The starting design was a nanobody (VHH) that sat against a CBS domain-containing protein from Streptosporangiales, using all three CDR loops and part of its framework. All structures and binding effects described here were computed rather than measured, and may be mistaken.

Target sequence: MMRITVHDVMTKLVVAVGQDMPFKEVARVLVTHGISAVPVVDAAGRVVGVVSEGDLMRKEEFREQYHGESYRPSLRARLRRKVTMQDEDGGAKAAADTAAGLMTAPAVTVAPHASTVRAARMMDEYGVKRLIVVDEEGRLEGVVSRRDLLRAYLRDDEETRRLVVAGIPAQDRWNDRDGILVEVHDGIVTLSGYTDRRSQAQAAVHAAENLDGVVDVREDLLWRRDDVFELPFLDRP

Starting nanobody: QLQLVESGGGLVQAGGSMRLSCAASRNIQYSALGWHRQAPGKQRELVAKISGLNTDRADSVKGRFTISRDNTKNTVYLQMNSLKVEDTAVYYCAASNAFGDSTYWGQGTQVTVSS

A model of the two together, with the target as the first chain:
Amino acid sequence: MMRITVHDVMTKLVVAVGQDMPFKEVARVLVTHGISAVPVVDAAGRVVGVVSEGDLMRKEEFREQYHGESYRPSLRARLRRKVTMQDEDGGAKAAADTAAGLMTAPAVTVAPHASTVRAARMMDEYGVKRLIVVDEEGRLEGVVSRRDLLRAYLRDDEETRRLVVAGIPAQDRWNDRDGILVEVHDGIVTLSGYTDRRSQAQAAVHAAENLDGVVDVREDLLWRRDDVFELPFLDRP
Amino acid sequence: QLQLVESGGGLVQAGGSMRLSCAASRNIQYSALGWHRQAPGKQRELVAKISGLNTDRADSVKGRFTISRDNTKNTVYLQMNSLKVEDTAVYYCAASNAFGDSTYWGQGTQVTVSS
Repeated sequence: MMRITVHDVMTKLVVAVGQDMPFKEVARVLVTHGISAVPVVDAAGRVVGVVSEGDLMRKEEFREQYHGESYRPSLRARLRRKVTMQDEDGGAKAAADTAAGLMTAPAVTVAPHASTVRAARMMDEYGVKRLIVVDEEGRLEGVVSRRDLLRAYLRDDEETRRLVVAGIPAQDRWNDRDGILVEVHDGIVTLSGYTDRRSQAQAAVHAAENLDGVVDVREDLLWRRDDVFELPFLDRP
Repeated sequence: QLQLVESGGGLVQAGGSMRLSCAASRNIQYSALGWHRQAPGKQRELVAKISGLNTDRADSVKGRFTISRDNTKNTVYLQMNSLKVEDTAVYYCAASNAFGDSTYWGQGTQVTVSS
């Protein structure tokens, strides 16, 4: 079964910071690149965490004894001011804090060959909108967002139809008289026609449902024999 | 949606100790976690935070409060020692993802320190 992977949709150009980078320089990176968070890497380039504006805000809050959600816009302005106008301040105290001490760790990571379905499940499980993409050695390869995963659903209907058909055993494919006919409209897969057994119809539906980029699967299949056992107390949603 | 439920609050005499717990409804291993408090008539303030192995706390509680977590129980703790009357507040657990996109809050637990 062919699947769209994290690599196919991820953002490859990613700014990162070293774990020893001082607070002031981390803040400068966020401000100058217009980003709200940045991966932290060790000397070997392996991802060890993420520093966000929220991490910096919490550190500043302890120093200034202010806090609260209402500080997001003013905190960004204060960080920008610190970065641009801190030539005269005692930056030695700020420099004592590094990306390693500020970061949220460990980072939620995913392999580039992982499916977009798996990545979406990880985002939901861990409550994140992004995952850091790392190779087998843990080195940064990119970032994938929930928005990037949605792009998988913009696949052309003909391409989706071909992938669904490829996932059906050749003997079960439509032959103008019998088998499974596949139609796709706006990402909605319709499976119609005939199979010998109900289990063959269920396998086709399950395969189509597991294909990345499918919005919905409509089953309109008929079977000659019901070989599926249902437990009377189980009502699956 | 992440749900956070605080427990362990109540009445304690000054100089005493108390441990707050915050149970999360799902995995918090990758979250930045914190305890906040809000005394009557004051704004909510960050008291302590933990992200990975790194912890930090407000100067007003330095040496007295310790934040920790147990990832196997999806629970974050605030150990409060040498409590003072000014520590009286509603204490809230908070969790943010590493990218700062979302912050989730508990409903809070009352801590009252009597003289």

Numbering is sequential along each chain, not by an antibody scheme. In CDR1, Arg26 formed a salt bridge with target Asp124, and Tyr30 lay against target Pro106, Ala107, Val108 and Tyr126. In CDR2, Ser51, Gly52 and Asn54 hydrogen-bonded to the target backbone. Binder Leu46, Lys49, Asp56 and Ala58 gathered around Phe62 on a target helix, while Phe99 of CDR3 rested on a largely hydrophobic patch of the target's strands.

## Asn27→Gly/Ser51→Ile

The mutant Asn27→Gly/Ser51→Ile ranked far worse than the starting design, which served as the reference. Asn27 had touched target Tyr126, and Ser51 had hydrogen-bonded to the backbone of target Met103. The mutant could not be placed reliably on the target. Isoleucine adds bulk and lacks a hydroxyl, while glycine loosens a loop, so either could have been responsible.

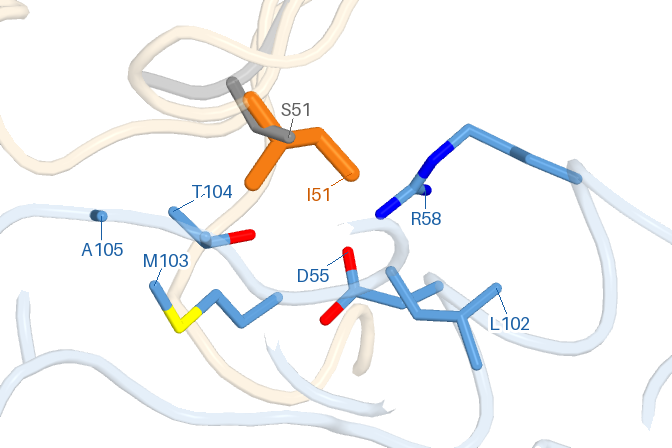
Ser51→Ile overlaid on the reference pose near target Met103 and Thr104, with the old side chain gray, the new one orange and target residues blue. Each close-up shows one of several predicted models, with close polar atoms joined by dashes; the text counts only contacts that most of the models share.

## Tyr30→Lys/Ser51→Thr

Tyr30→Lys/Ser51→Thr gave a large predicted loss. No dependable binding mode emerged. Lysine probably could not replace the aromatic ring that had lain against target Pro106 and Tyr126. Threonine kept a hydroxyl at binder position 51, but its extra methyl group may also have cost something.

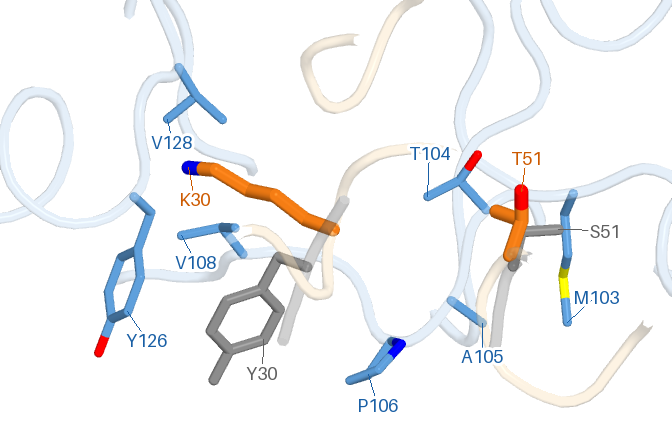
Tyr30→Lys/Ser51→Thr overlaid on the reference pose, with target Met103, Thr104, Pro106 and Tyr126.

## Arg26→Asn/Asn97→Gln

With Arg26→Asn/Asn97→Gln, predicted affinity decreased sharply. The mutations removed the charge that had paired with target Asp124 and lengthened a side chain that had rested on target Val128. The resulting pose was too uncertain to show which mattered.

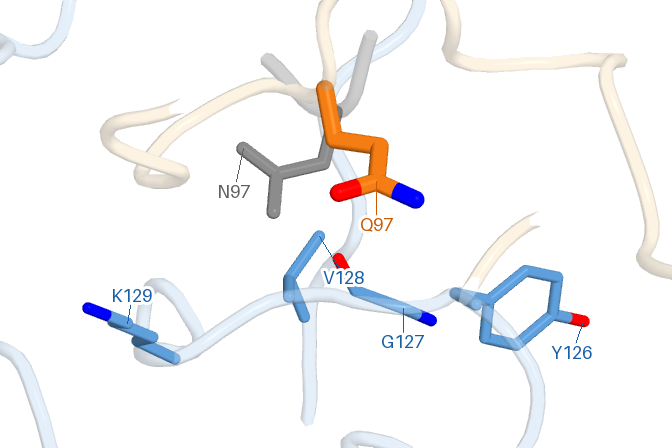
Asn97→Gln beside target Gly127, Val128 and Lys129.

## Gly52→Leu

Gly52→Leu alone made a much poorer predicted binder. Gly52 had formed a backbone-to-backbone hydrogen bond with target Ala105, and the mutant had no trustworthy pose. Such a close approach may leave no room for leucine, or may need a loop shape that glycine adopts more easily.

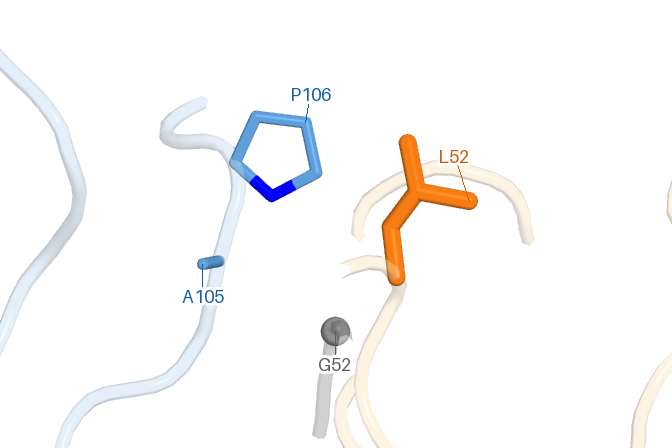
Gly52→Leu next to target Ala105 and Pro106.

## Ala98→Lys

Ala98→Lys ranked far below the reference. The alanine methyl group had sat against target Val50 and Thr104. Where the lysine went could not be established, but a long, charged side chain would plausibly be costly to bury in this rather nonpolar spot.

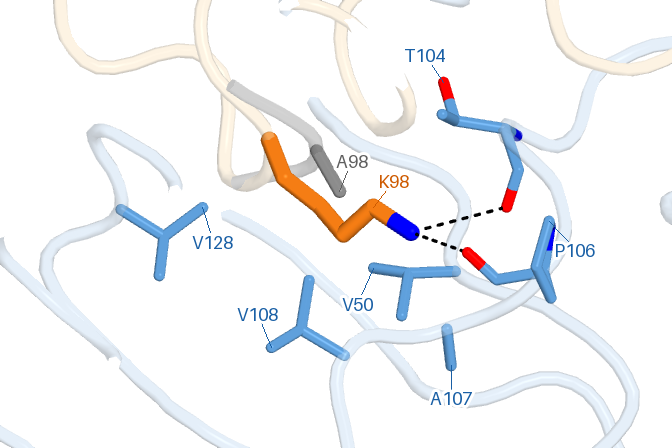
Ala98→Lys among target Val50, Thr104, Ala107 and Val108.

## Tyr30→Val

A large predicted loss followed Tyr30→Val. The tyrosine had spanned target Pro106, Ala107, Val108 and Tyr126, and without it the nanobody found no well-defined position. Since valine is nonpolar too, the result suggested that this surface needed the reach or flat face of the ring.

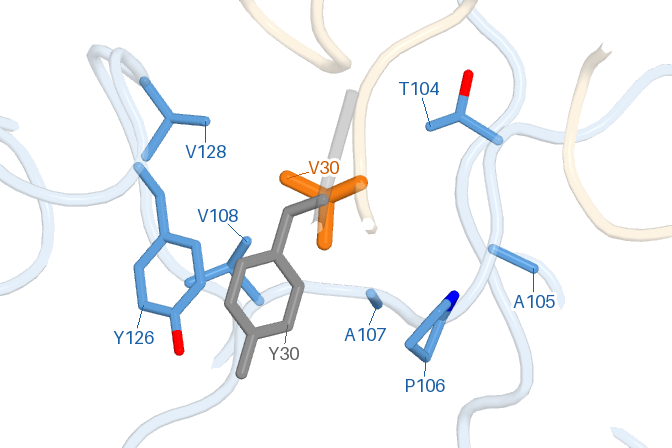
Tyr30→Val facing target Pro106, Ala107, Val108 and Tyr126.

## Phe99→Trp

Phe99→Trp produced a predicted gain, and the mutant became the reference. Tryptophan kept the phenylalanine's contacts with target Ala37, Val50, Arg130 and Ile132, and extended to Val128 and Val143. It also hydrogen-bonded to the backbone of target Arg130. The larger ring probably filled the patch more completely, while offering an NH donor that phenylalanine lacks.

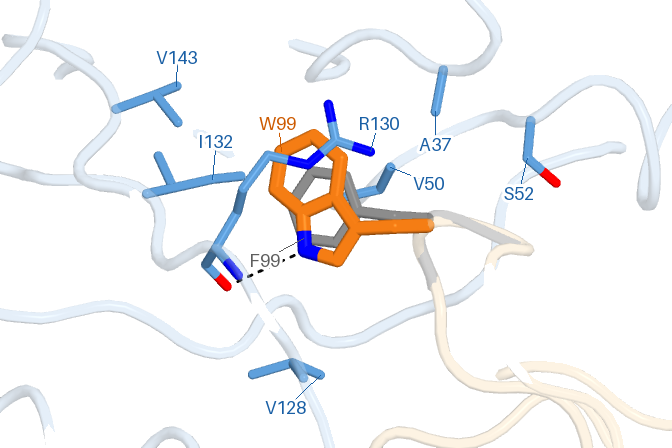
Phe99→Trp among target Ala37, Val50, Val128, Arg130, Ile132 and Val143.

## Gln29→Arg/Gly52→Val

Gln29→Arg/Gly52→Val ranked far worse than the new reference. Gln29 had only grazed target Ala105 and Pro106, and the mutant's contacts could not be assigned with confidence. Given the earlier leucine result, losing Gly52 was the likelier cause, although the arginine was not tested alone.

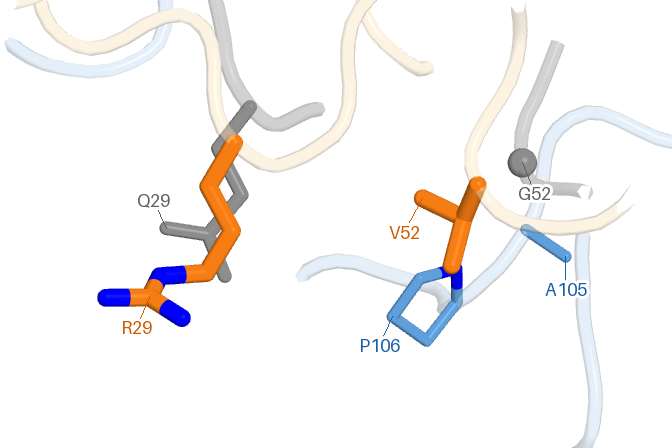
Gln29→Arg/Gly52→Val near target Ala105 and Pro106.

## Arg26→Asn/Ser31→Asn

Arg26→Asn/Ser31→Asn left predicted affinity about the same and was not kept. Position 26 gave up its hydrogen bond to the backbone of target Asp124 and merely brushed Glu125, while position 31 stayed in marginal contact with target Thr104. Elsewhere, binder Leu46 gained a backbone hydrogen bond to target Gln65, and binder Ser51 lost its packing against Thr104. Arg26 thus looked dispensable, which cast suspicion on Asn97→Gln in the earlier pair.

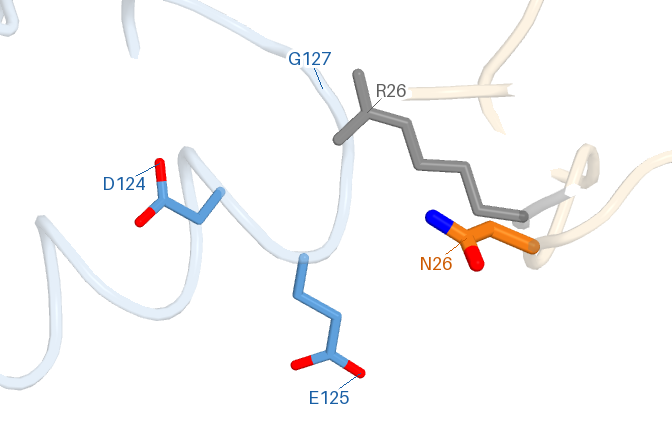
Arg26→Asn beside target Asp124, Glu125 and Gly127.

## Ala58→Met/Ala98→Ser

The mutant Ala58→Met/Ala98→Ser ranked level with the reference, which stayed in place. Met58 lay against target Phe62, and Ser98 against target Val50 and Thr104, just as the alanines had. Binder Leu46 again picked up a backbone hydrogen bond to target Gln65. Both side chains seemed to be accommodated without finding new partners.

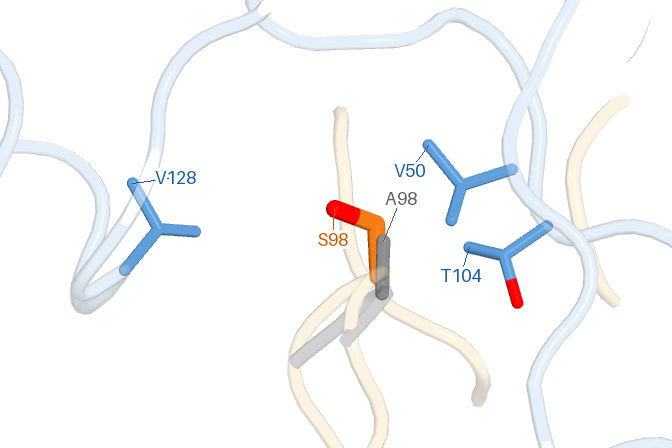
Ala98→Ser with target Val50, Thr104 and Val128.

## Asp56→Arg

Predicted affinity decreased with Asp56→Arg. The aspartate had formed a salt bridge with target Lys59 and touched Phe62. Arginine did neither, bonding instead to the backbone of target Gly101. Binder Ala32 also lost its packing against target Thr104, and binder Leu46 its backbone hydrogen bond to target Glu61. Reversing the charge beside a lysine probably disturbed the wider fit.

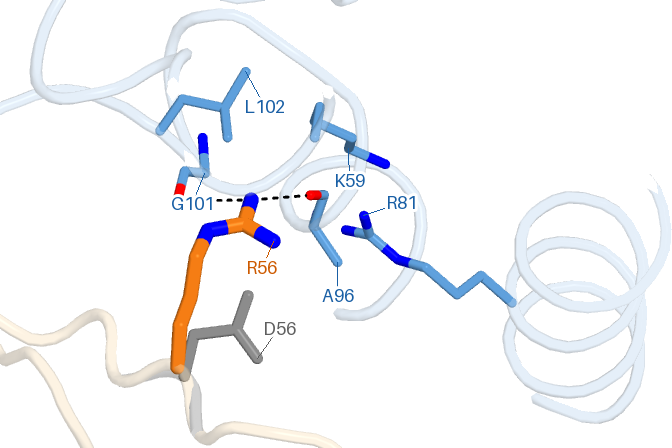
Asp56→Arg near target Lys59 and Gly101, with the old binder overlaid on the new pose.

## Ser31→Asp/Trp99→Tyr

Ser31→Asp/Trp99→Tyr was a far poorer predicted binder. Tyrosine retained most of the tryptophan's packing but no longer reached target Val143, and it hydrogen-bonded to the target backbone at Val108 and Ile132 instead of Arg130. Asp31 only skimmed target Thr104 and Tyr126. Binder Arg26 gained contacts with target Tyr126 and Gly127, while binder Ala32 lost its contact with Thr104. These exchanges did not readily explain so large a drop.

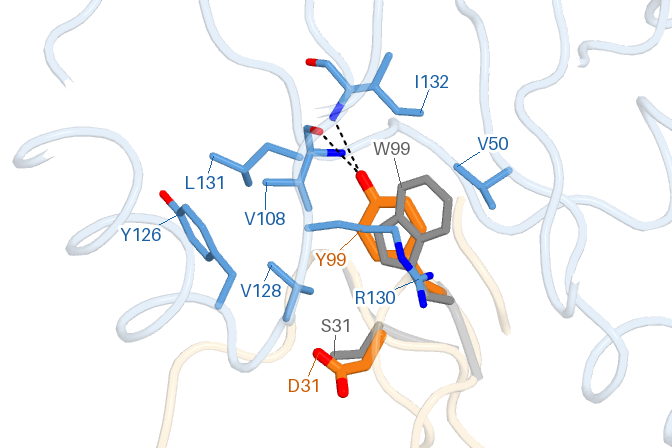
Ser31→Asp/Trp99→Tyr with target Val50, Val108, Tyr126, Arg130 and Ile132.

## Asn54→Val/Trp99→Leu

Asn54→Val/Trp99→Leu brought a steep predicted loss. The model did not settle on a convincing complex. Valine could not reproduce the asparagine's hydrogen bond to the backbone of target Ala100, and leucine offered the strand patch less surface and no side-chain donor. Either change may have contributed.

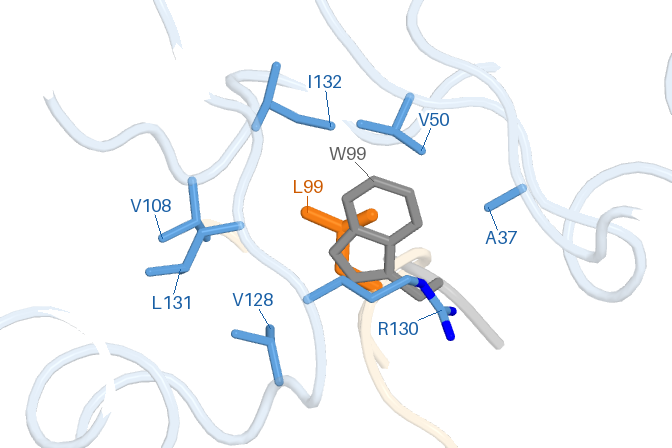
Trp99→Leu among target Ala37, Val50, Arg130 and Ile132.

## Lys49→Asn/Ala98→His

Predicted affinity increased with Lys49→Asn/Ala98→His, and both mutations joined Trp99 in the reference. His98 kept the contacts with target Val50 and Thr104, reached Ala107 and hydrogen-bonded to the backbone of Val108. Asn49 stayed against target Phe62 but no longer touched Arg58, and binder Asn54 gained a hydrogen bond to the backbone of target Gly101. The compact polar ring may have added a useful anchor, and removing a lysine near target Arg58 may have eased repulsion. Their contributions were not separated.

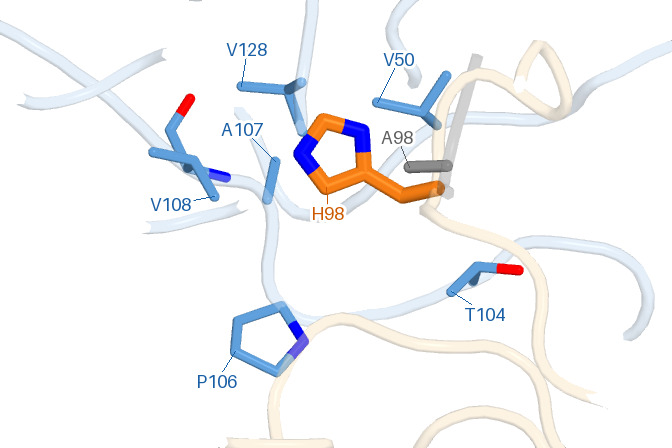
Ala98→His among target Val50, Thr104, Ala107 and Val108.

## Asn54→Thr

Asn54→Thr made no appreciable difference to the ranking, so asparagine was retained. Threonine lost the hydrogen bond to the backbone of target Ala100 but still bonded to and lay against Gly101. A small polar side chain able to reach that backbone appeared sufficient.

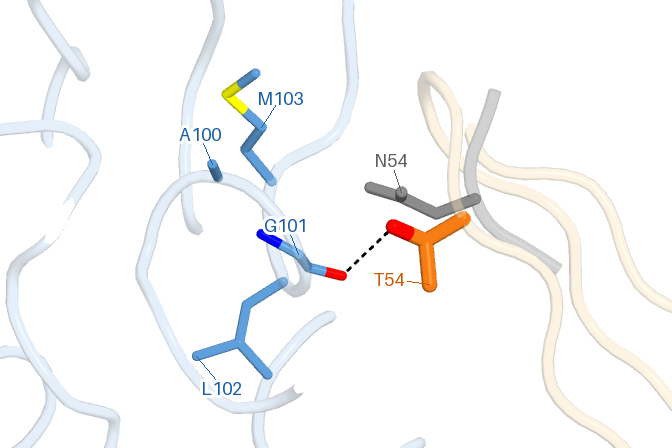
Asn54→Thr beside target Ala100 and Gly101.

## Asp56→Tyr/His98→Trp

Asp56→Tyr/His98→Trp ranked much worse than the reference. Its placement on the target was unresolved. Tyrosine removed the charge that had paired with target Lys59, and tryptophan may have been too large for the space histidine occupied by target Val50 and Val108.

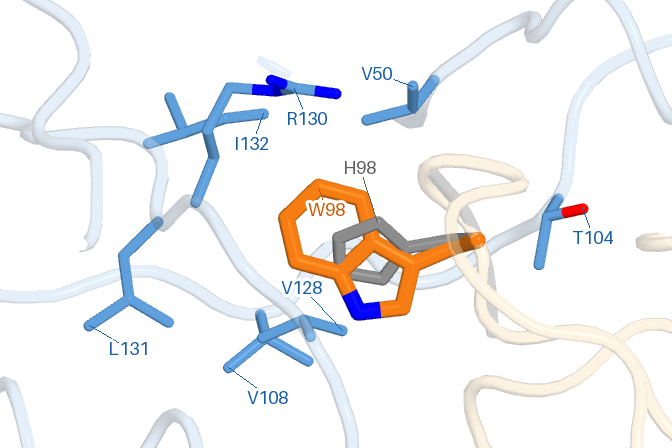
His98→Trp with target Val50, Thr104, Val108 and Val128.

## The final design and what the target favored

The best design carried Lys49→Asn/Ala98→His/Phe99→Trp. It ranked far better than the start, and its interface was predicted with confidence.

Final nanobody: QLQLVESGGGLVQAGGSMRLSCAASRNIQYSALGWHRQAPGKQRELVANISGLNTDRADSVKGRFTISRDNTKNTVYLQMNSLKVEDTAVYYCAASNHWGDSTYWGQGTQVTVSS

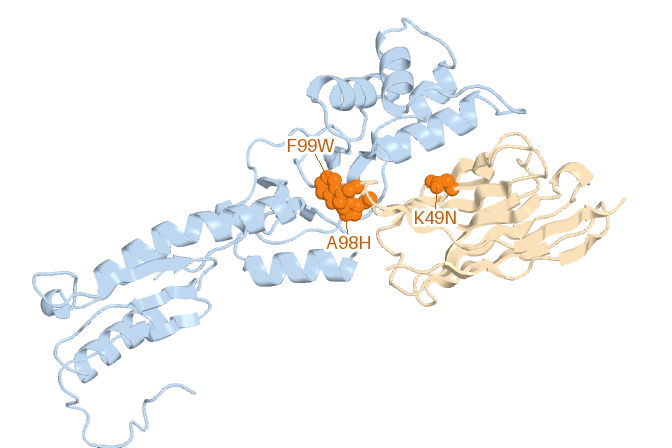
The whole final complex, with the target pale blue, the binder pale orange and the side chains of Lys49→Asn/Ala98→His/Phe99→Trp as orange spheres.

The predictions favored side chains that combined close packing with hydrogen bonds to the target's backbone. In CDR3, that meant tryptophan at 99 on the hydrophobic strand patch and histidine at 98, the latter tested only together with asparagine at 49. Elsewhere in the binder, they favored tyrosine at 30, glycine at 52, a small polar residue at 54 and aspartate at 56 opposite target Lys59. Ser51 and Asn97 seemed worth keeping, though they were changed only in paired mutants, while positions 26, 31 and 58 each tolerated a substitution.

The clearest changes to avoid, by these predictions, were valine at 30, a bulky residue at 52, and arginine at 56 or lysine at 98. Paired mutants also argued, less directly, against shrinking Trp99 or enlarging position 98 to tryptophan.